User: One glutamate on a helix of the target, the antirestriction protein ArdA from Weeksellaceae, meets both chains of this antibody Fv. What surrounds it?

Target: MLYIDCFGISDLNEVIDRINECYVGEYSDDETFVQSLLEETGDIPQNMPSYICIDWESTARNVMYDYSTSNNHYFRSF

Starting Fv: VH: QVQLQESGPGLVKPSETLSLTCTVSGGSINSRYLYWTWIRQSPGKGLEWIGHIYHDGRTHYNPSLKSRLTISIDTSKTQFSLKLSSVTAADTAIYYCVRVVKGAGRNIWGQGTMVTVSS VL: DIQMTQSPSSLSASVGDRVTITCQASQDISRFLNWYQQKPGKAPKLLIYDASRLQTGVPSRFSGSGSGTDFTFTISSLQPEDIATYFCQHVGYSSWAFGGGTKVEIK

Structure prediction before any mutation:
Amino acid sequence: MLYIDCFGISDLNEVIDRINECYVGEYSDDETFVQSLLEETGDIPQNMPSYICIDWESTARNVMYDYSTSNNHYFRSF
Amino acid sequence: QVQLQESGPGLVKPSETLSLTCTVSGGSINSRYLYWTWIRQSPGKGLEWIGHIYHDGRTHYNPSLKSRLTISIDTSKTQFSLKLSSVTAADTAIYYCVRVVKGAGRNIWGQGTMVTVSS
Amino acid sequence: DIQMTQSPSSLSASVGDRVTITCQASQDISRFLNWYQQKPGKAPKLLIYDASRLQTGVPSRFSGSGSGTDFTFTISSLQPEDIATYFCQHVGYSSWAFGGGTKVEIK
């Protein structure tokens, strides 16, 4: 577990609740996580011509600034 | 791009129920990454969180409003809604709907709709 | 409930001045604090999230710092277009809380 102190929590039940709110899911790698996130949030431009390819490695690197990962589990970074 | 638009009556009589709908376009409302929030802003009182709802229907409500408040989500219409019963003049405000990405600071606000409580 | 105490409630400064606004949380909120700019008739615009991270497209003269209970927002060199009200906001997993706002004007 990479991070459990997302909200400055002092008791176990509150820690568990806060982890659930920071936790976003399990993914095989950063690119898979970031692609799922951006697709589901609608943050990928609509009607992009097929000859334009997203550089997912660079995109994931930029988006992962806001997140942490441990054992393929993804959390909001702090 | 994702856009949020508030709709509903701009005028509500005291003691009646204020009912607003937020229509979401350009994205999914049924996503585990998101939650959907109502905020209001009254003249001179600043911003007040009303509550929010997840795709699975779980809610969190401002304790001061909880007894009068229902927030609902309708994934088939890509909408979520607010009902506030027994309104008074203190409920007069601009009401905003907000999309929030869980685990990140990003959010998207609607443009707001003015609701006046007056006889 | 978490309460956010924001100060000052208003300020007036000259173009080019450094402007500092503070928020204090009633309990430890880690870094889960946002800063917003609001101009009349508009919805709030997110400037800073997670206490110190600049939202995409926001000019670098805006910055934030702090964690725990004490937070600071800074405009390094005030510009005419920065006339607005600024709010801090705690993003809680089960509730949100807003500061009272700071109205910034140009002398």
């Amino acid at each position: 577990m990479l991070y459990i102190d997302c909200f400055g929590i002092s008791d176990l039940n509150e820690v568990i609740d806060r982890i659930n709110e920071c936790y976003v899911g399990e993914y095989s790698d950063d690119e898979t996580f970031v692609q799922s996130l951006l697709e589901e949030t609608g943050d990928i431009p609509q009607n992009m011509p097929s000859y334009i390819c997203i550089d997912w490695e660079s995109t994931a690197r930029n988006v992962m600034y806001d997140y942490s990962t441990s054992n393929n589990h993804y959390f909001r970074s702090f | 791009q994702v856009q949020l638009q508030e709709s509903g009556p701009g005028l509500v009589k005291p003691s009646e129920t204020l009912s607003l709908t937020c229509t979401v376009s350009g994205g999914s409302i049924n996503s585990r990454y998101l939650y959907w929030t109502w905020i209001r802003q009254s003249p001179g009182k600043g911003l007040e969180w009303i509550g929010h709802i997840y795709h699975d229907g779980r809610t969190h409500y401002n304790p001061s409003l909880k007894s009068r408040l229902t927030i609902s989500i309708d994934t088939s219409k890509t909408q979520f809604s607010l009902k506030l019963s027994s309104v008074t003049a203190a409920d007069t405000a601009i009401y905003y709907c907000v999309r929030v990405v869980k685990g990140a600071g990003r959010n998207i606000w609607g443009q707001g709709t003015m609701v006046t409580v007056s006889s | 409930d978490i309460q956010m105490t924001q100060s000052p409630s208003s300020l007036s400064a000259s173009v080019g001045d450094r402007v500092t606004i503070t928020c204090q949380a009633s309990q430890d909120i880690s870094r889960f604090l946002n800063w917003y700019q609001q101009k009349p008739g508009k919805a709030p615009k997110l400037l800073i999230y997670d206490a110190s991270r600049l939202q995409t497209g926001v000019p670098s003269r805006f910055s934030g710092s702090g964690s725990g209970t004490d937070f600071t927002f800074t405009i390094s060199s005030l510009q005419p277009e920065d006339i607005a009200t600024y709010f801090c906001q705690h993003v809680g997993y089960s509730s949100w809380a807003f500061g009272g706002g700071t109205k910034v004007e140009i002398k």

Expert: That is target E21, with residues numbered sequentially along each chain rather than by an antibody scheme. It forms a hydrogen bond with VH Y54 and a salt bridge with VH R58, and rests against VL Y93. Elsewhere on this acidic surface, VH Y33 lies against target Y27, S36, L37 and E40, while Fv arginines pair with target D43 and D66. All structures and binding effects here are computed predictions, not experimental measurements.

User: Do VH S31->R, R32->L and Y54->N compromise binding relative to the start?

Expert: Yes, predicted binding weakens, so the start remains the current lead. The original residues hydrogen-bond to target E40, Y27 and E21, respectively. The variant cannot be placed reliably, so losing those bonds is only a plausible cause.

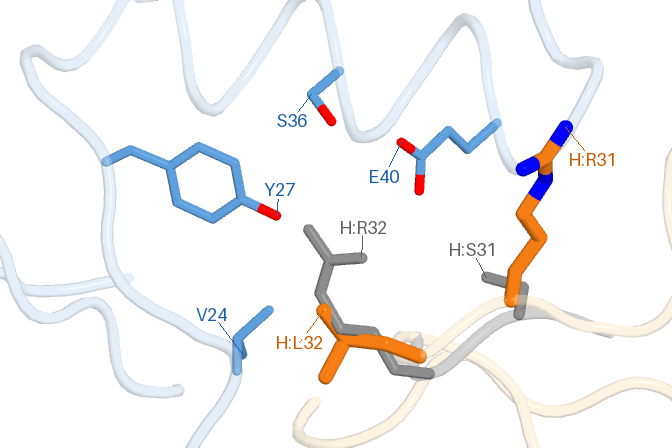
VH R32->L and S31->R near target V24, Y27, S36 and E40, with old side chains gray, new ones orange and target residues blue. Only one of the repeated predictions is pictured each time, with dashes for its possible hydrogen bonds; only those that persist from model to model count as bonds in the text.

User: How does the variant with VH S28->F and A104->E compare with the current lead in affinity?

Expert: It is predicted to outperform it and becomes the current lead. In CDR-H1, VH S28 only grazes target E40, whereas phenylalanine lies against E39 and E40. In CDR-H3, VH A104 hardly reaches target R76, while glutamate rests against it and hydrogen-bonds to target Y67, despite the like charge of D66 nearby. Both larger side chains may fill unused space, but the pose also shifts, and this comparison cannot divide the credit.

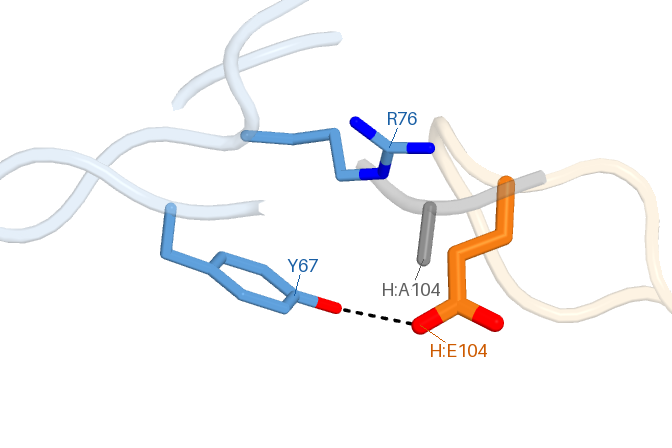
VH A104->E beside target Y67 and R76.

User: How would VH Y33->W and Y35->W, with VL Y93->K, change the interaction?

Expert: They are predicted to weaken it greatly. In the current lead, VH Y33 nestles among target V24, F33, L37 and E40 and hydrogen-bonds to Y27 and S36. VH Y35 skims target E21, and VL Y93 contacts target E14, R18 and E21. No dependable pose emerges, so crowding by the tryptophans and loss of the VL ring are both just possibilities.

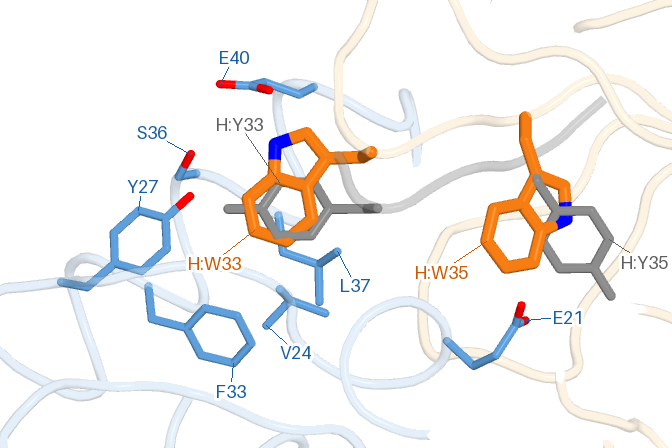
VH Y33->W and Y35->W among target E21, Y27, F33, S36 and L37.

User: Do VH Y33->D and VL D50->I compromise binding?

Expert: Yes, severely in the prediction, and the variant has no trustworthy pose. The mutations remove the VH Y33 ring and the VL D50 charge that pairs with target R76. Aspartate seems poorly suited to a partly hydrophobic pocket beside target E40, though the two effects are not separated here.

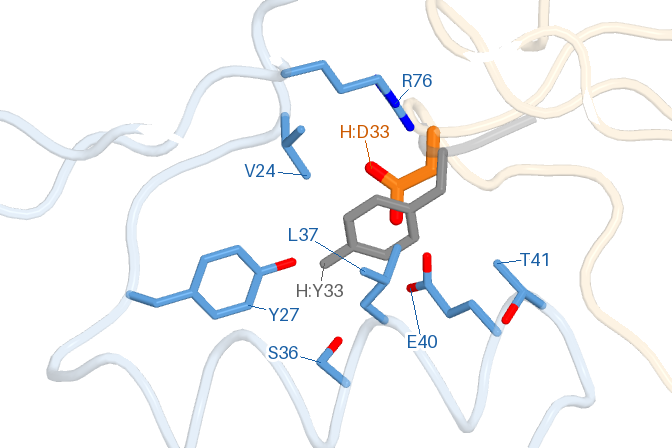
VH Y33->D with target V24, Y27, S36, L37 and E40.

User: How does VL D50->L alone compare with the current lead?

Expert: Its predicted affinity is higher, and the mutation is carried forward. This CDR-L2 position trades a salt bridge with target R76 for faint contact with R76 and F78, which does not explain the gain. Removing a negative charge near an acidic target may help. The result also points toward VH D33 as the main problem in the previous variant.

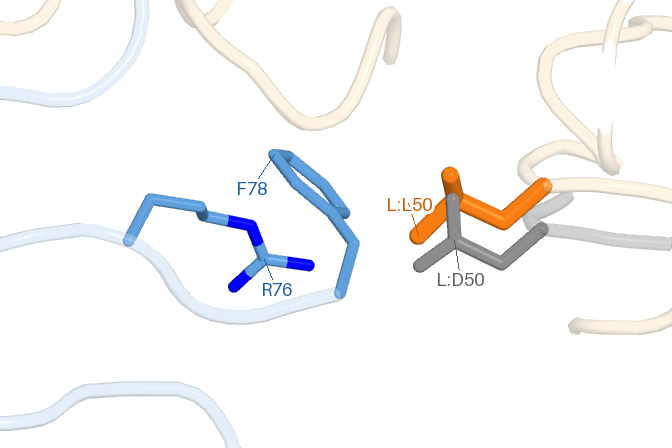
VL D50->L beside target R76 and F78.

User: How would VL R31->K, F32->Y and R53->G change the interaction?

Expert: They would be expected to weaken it, so the current lead stays. VL K31 sits against target F78 more fully than arginine does, and VL Y32 keeps the phenylalanine's contact with that ring. VL G53 loses the salt bridge to target D66, along with a like-charge approach to R76. The missing bridge is a likely cost, although it is not tested alone.

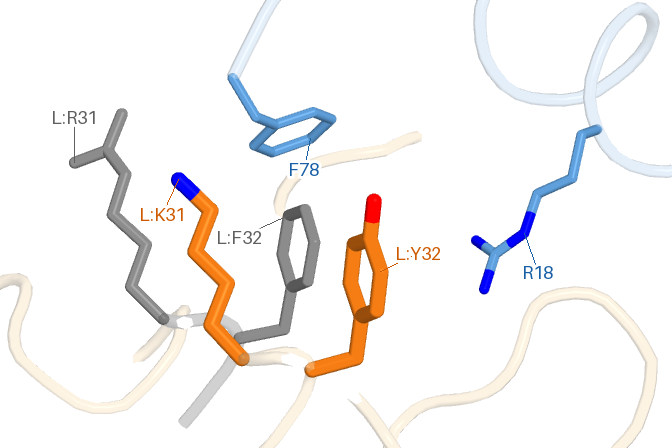
VL F32->Y and R31->K near target R18 and F78.

User: Does VH Y33->L compromise binding?

Expert: Yes, modelled binding drops. Leucine still fits against target V24, S36, L37 and E40, but it no longer reaches F33, and its side chain cannot hydrogen-bond to Y27 or S36. Contacts around target E21 also rearrange. This single mutation suggests that hydrophobic packing meets only part of the pocket's needs.

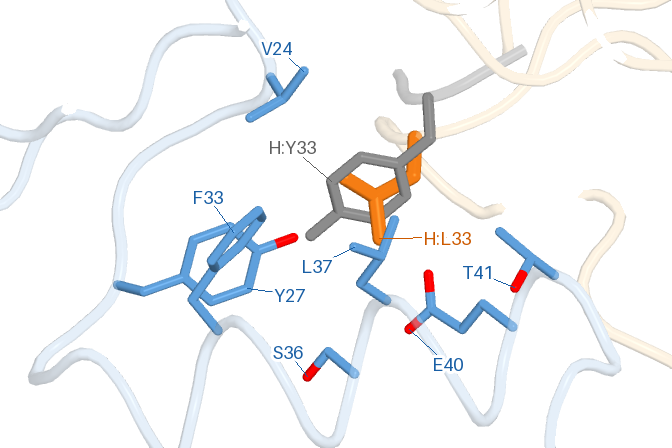
VH Y33->L among target V24, Y27, F33, S36, L37 and E40.

User: How does the variant with VH Y33->D, VH R58->K and VL R31->Y compare in affinity?

Expert: It is predicted to fall far short of the current lead. Beforehand, VH Y33 fills its pocket, VH R58 leans on target N20 and VL R31 brushes target F78. The new contacts cannot be assigned with confidence. Aspartate at VH 33 again accompanies a large loss, now with different partners, which strengthens the suspicion against it.

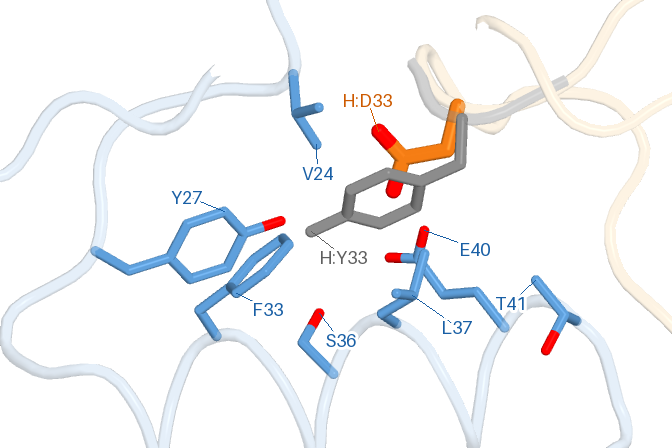
VH Y33->D with target Y27, F33, S36, L37 and E40.

User: How would VH F28->H, VH R58->Q and VL R31->Y change the interaction?

Expert: They would weaken it, according to the prediction. VH H28 keeps contact with target E40 but gives up E39, VH Q58 lets go of target N20, and VL Y31 loses the marginal touch on target F78. Several small packing losses may add up.

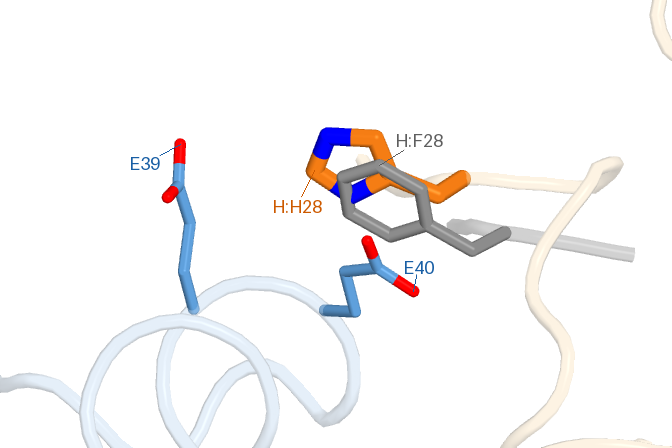
VH F28->H beside target E39 and E40.

User: Do VH Y33->I and H60->Y compromise binding?

Expert: Yes, computed binding falls sharply. VH I33 retains target V24, L37 and E40, but loses F33 and the hydrogen bonds to Y27 and S36. In CDR-H2, VH H60 only grazes target D17, and tyrosine finds no stable partner. The pocket losses resemble those with leucine, while the larger drop could reflect either isoleucine's branching or the second mutation.

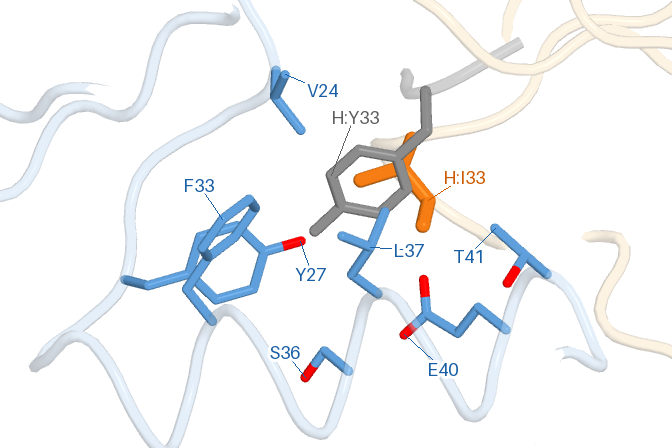
VH Y33->I among target V24, Y27, F33, S36, L37 and E40.

User: How does the variant with VH R99->Y, VH K102->D and VL Y93->D measure up to the current lead?

Expert: Its predicted affinity is much lower. In the current lead, VH R99 hydrogen-bonds to the target backbone at T41, VH K102 does so at N20 and Y23, and VL Y93 lies along target E14, D17, R18 and E21. The variant's placement is uncertain, but replacing hydrogen-bond donors with aspartates near target carboxylates could well cause repulsion.

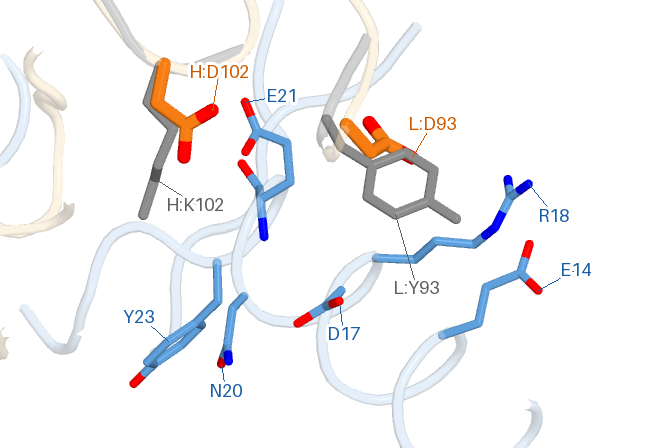
VL Y93->D and VH K102->D, with the variant laid onto the earlier design's pose, near target E14, D17, R18, N20, E21 and Y23.

User: How would VH R106->N change the interaction?

Expert: It is predicted to weaken it greatly. This CDR-H3 arginine forms a salt bridge with target D43, whereas the shorter, neutral asparagine makes no lasting contact, and the pose shifts. With nothing else mutated, the charge pair looks like an anchor for the Fv.

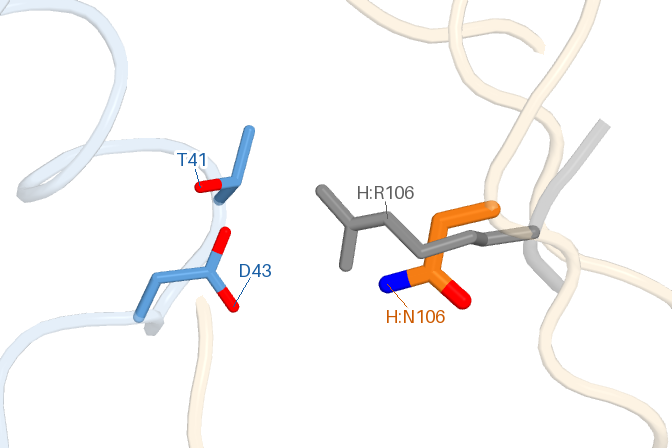
VH R106->N near target T41 and D43.

User: Does VH S31->H compromise binding?

Expert: Yes, by a wide predicted margin. Histidine still touches target E40 but lacks serine's hydrogen bond to it. Its neighbours suffer too: VH F28 loses target E39 and E40, and VH Y33 loses its bond to target Y27. A small residue probably lets CDR-H1 sit close, which also fits the earlier loss in the variant containing VH S31->R.

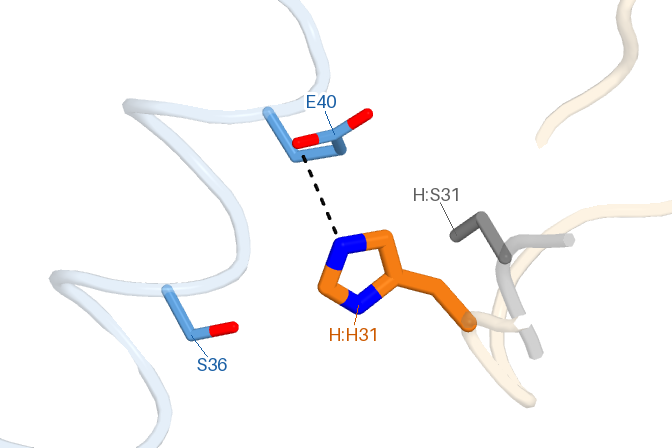
VH S31->H beside target S36 and E40.

User: How does the variant with VH Y33->W and VL Y93->G compare in affinity?

Expert: It falls far below the current lead in the prediction. VH W33 preserves tyrosine's packing and hydrogen bonds and also reaches target Y67. VL G93, however, loses the hydrogen bond to target E14 and most of the packing along that helix, and VH Y54 releases target E21. The contacts implicate the glycine, though a cost from tryptophan cannot be excluded.

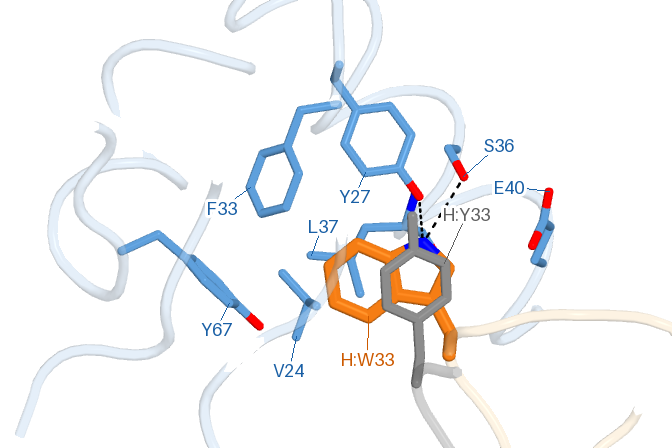
VH Y33->W among target V24, Y27, F33, S36, L37, E40 and Y67.

User: How would VH Y33->H, Y35->K and N107->D change the interaction?

Expert: They are predicted to strengthen it, and this variant becomes the current lead. VH H33 keeps the hydrogen bonds to target Y27 and S36 and still lies against F33, L37 and E40. VH K35 turns a glancing contact with target E21 into a salt bridge, while VH Y54 loses its bond there. VH 107 has no stable target contact before or after. A polar ring plus a new charge pair is a reasonable explanation, but no mutation is isolated.

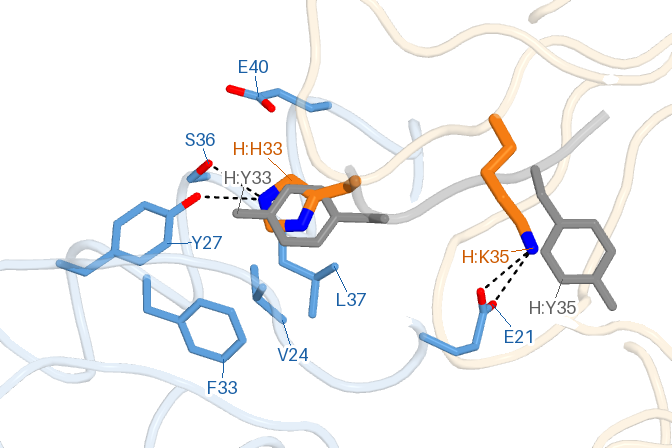
VH Y33->H and Y35->K with target E21, Y27, F33, S36, L37 and E40.

User: Does VH E104->A compromise binding?

Expert: Yes, modelled binding is far weaker, so glutamate stays. Alanine loses the hydrogen bond to target Y67 and the salt bridge with R76, leaving only a faint touch on D66. The pose shifts, and VH G26 and R32 lose contacts too. This reversal isolates VH E104 and suggests that it helps hold the Fv in position.

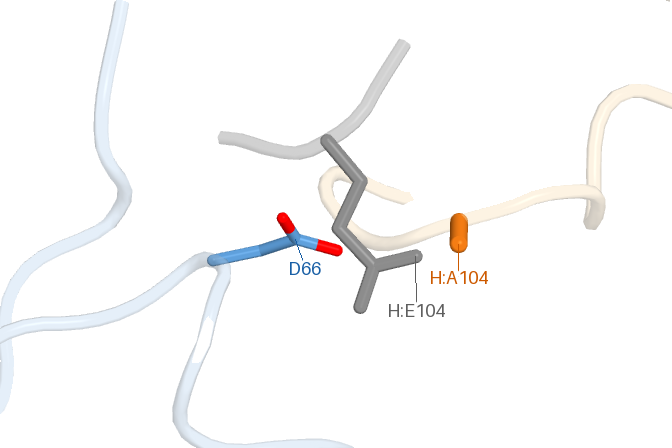
VH E104->A near target D66, with the old binder laid onto the new pose.

User: Which design is best overall, and what does this target want from a binder?

Expert: The best carries VH S28->F, Y33->H, Y35->K, A104->E and N107->D with VL D50->L. It is predicted to bind far better than the start, with a confidently modelled interface.

Final Fv: VH: QVQLQESGPGLVKPSETLSLTCTVSGGFINSRHLKWTWIRQSPGKGLEWIGHIYHDGRTHYNPSLKSRLTISIDTSKTQFSLKLSSVTAADTAIYYCVRVVKGEGRDIWGQGTMVTVSS VL: DIQMTQSPSSLSASVGDRVTITCQASQDISRFLNWYQQKPGKAPKLLIYLASRLQTGVPSRFSGSGSGTDFTFTISSLQPEDIATYFCQHVGYSSWAFGGGTKVEIK

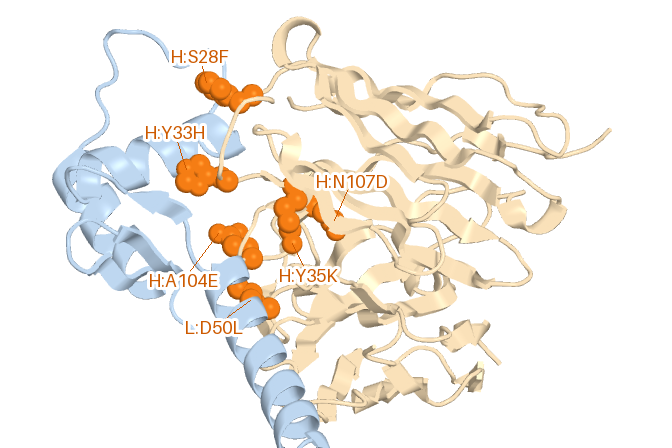
The whole final complex, with the target pale blue, the binder pale orange and side chains that differ from the start as orange spheres.

The predictions favor an interface carried mainly by CDR-H1 and CDR-H3. Single mutations give the clearest support to arginine at VH 106 for target D43, glutamate at VH 104 for target Y67 and R76, and a small hydrogen-bonding residue at VH 31 for target E40. VH 33 does best as a polar ring, tyrosine or histidine, that packs while bonding to target Y27 and S36. At VL 50, leucine is preferred to aspartate.

Combined mutations give more tentative support to phenylalanine at VH 28, tyrosine at VL 93, and positive side chains at VH 35, VH 99, VH 102 and VL 53, facing target carboxylates or backbone. The predictions argue against bulk at VH 31, aliphatic or acidic residues at VH 33, new negative charges near target E21, and shortening the side chains that reach target D43, D66 and Y67.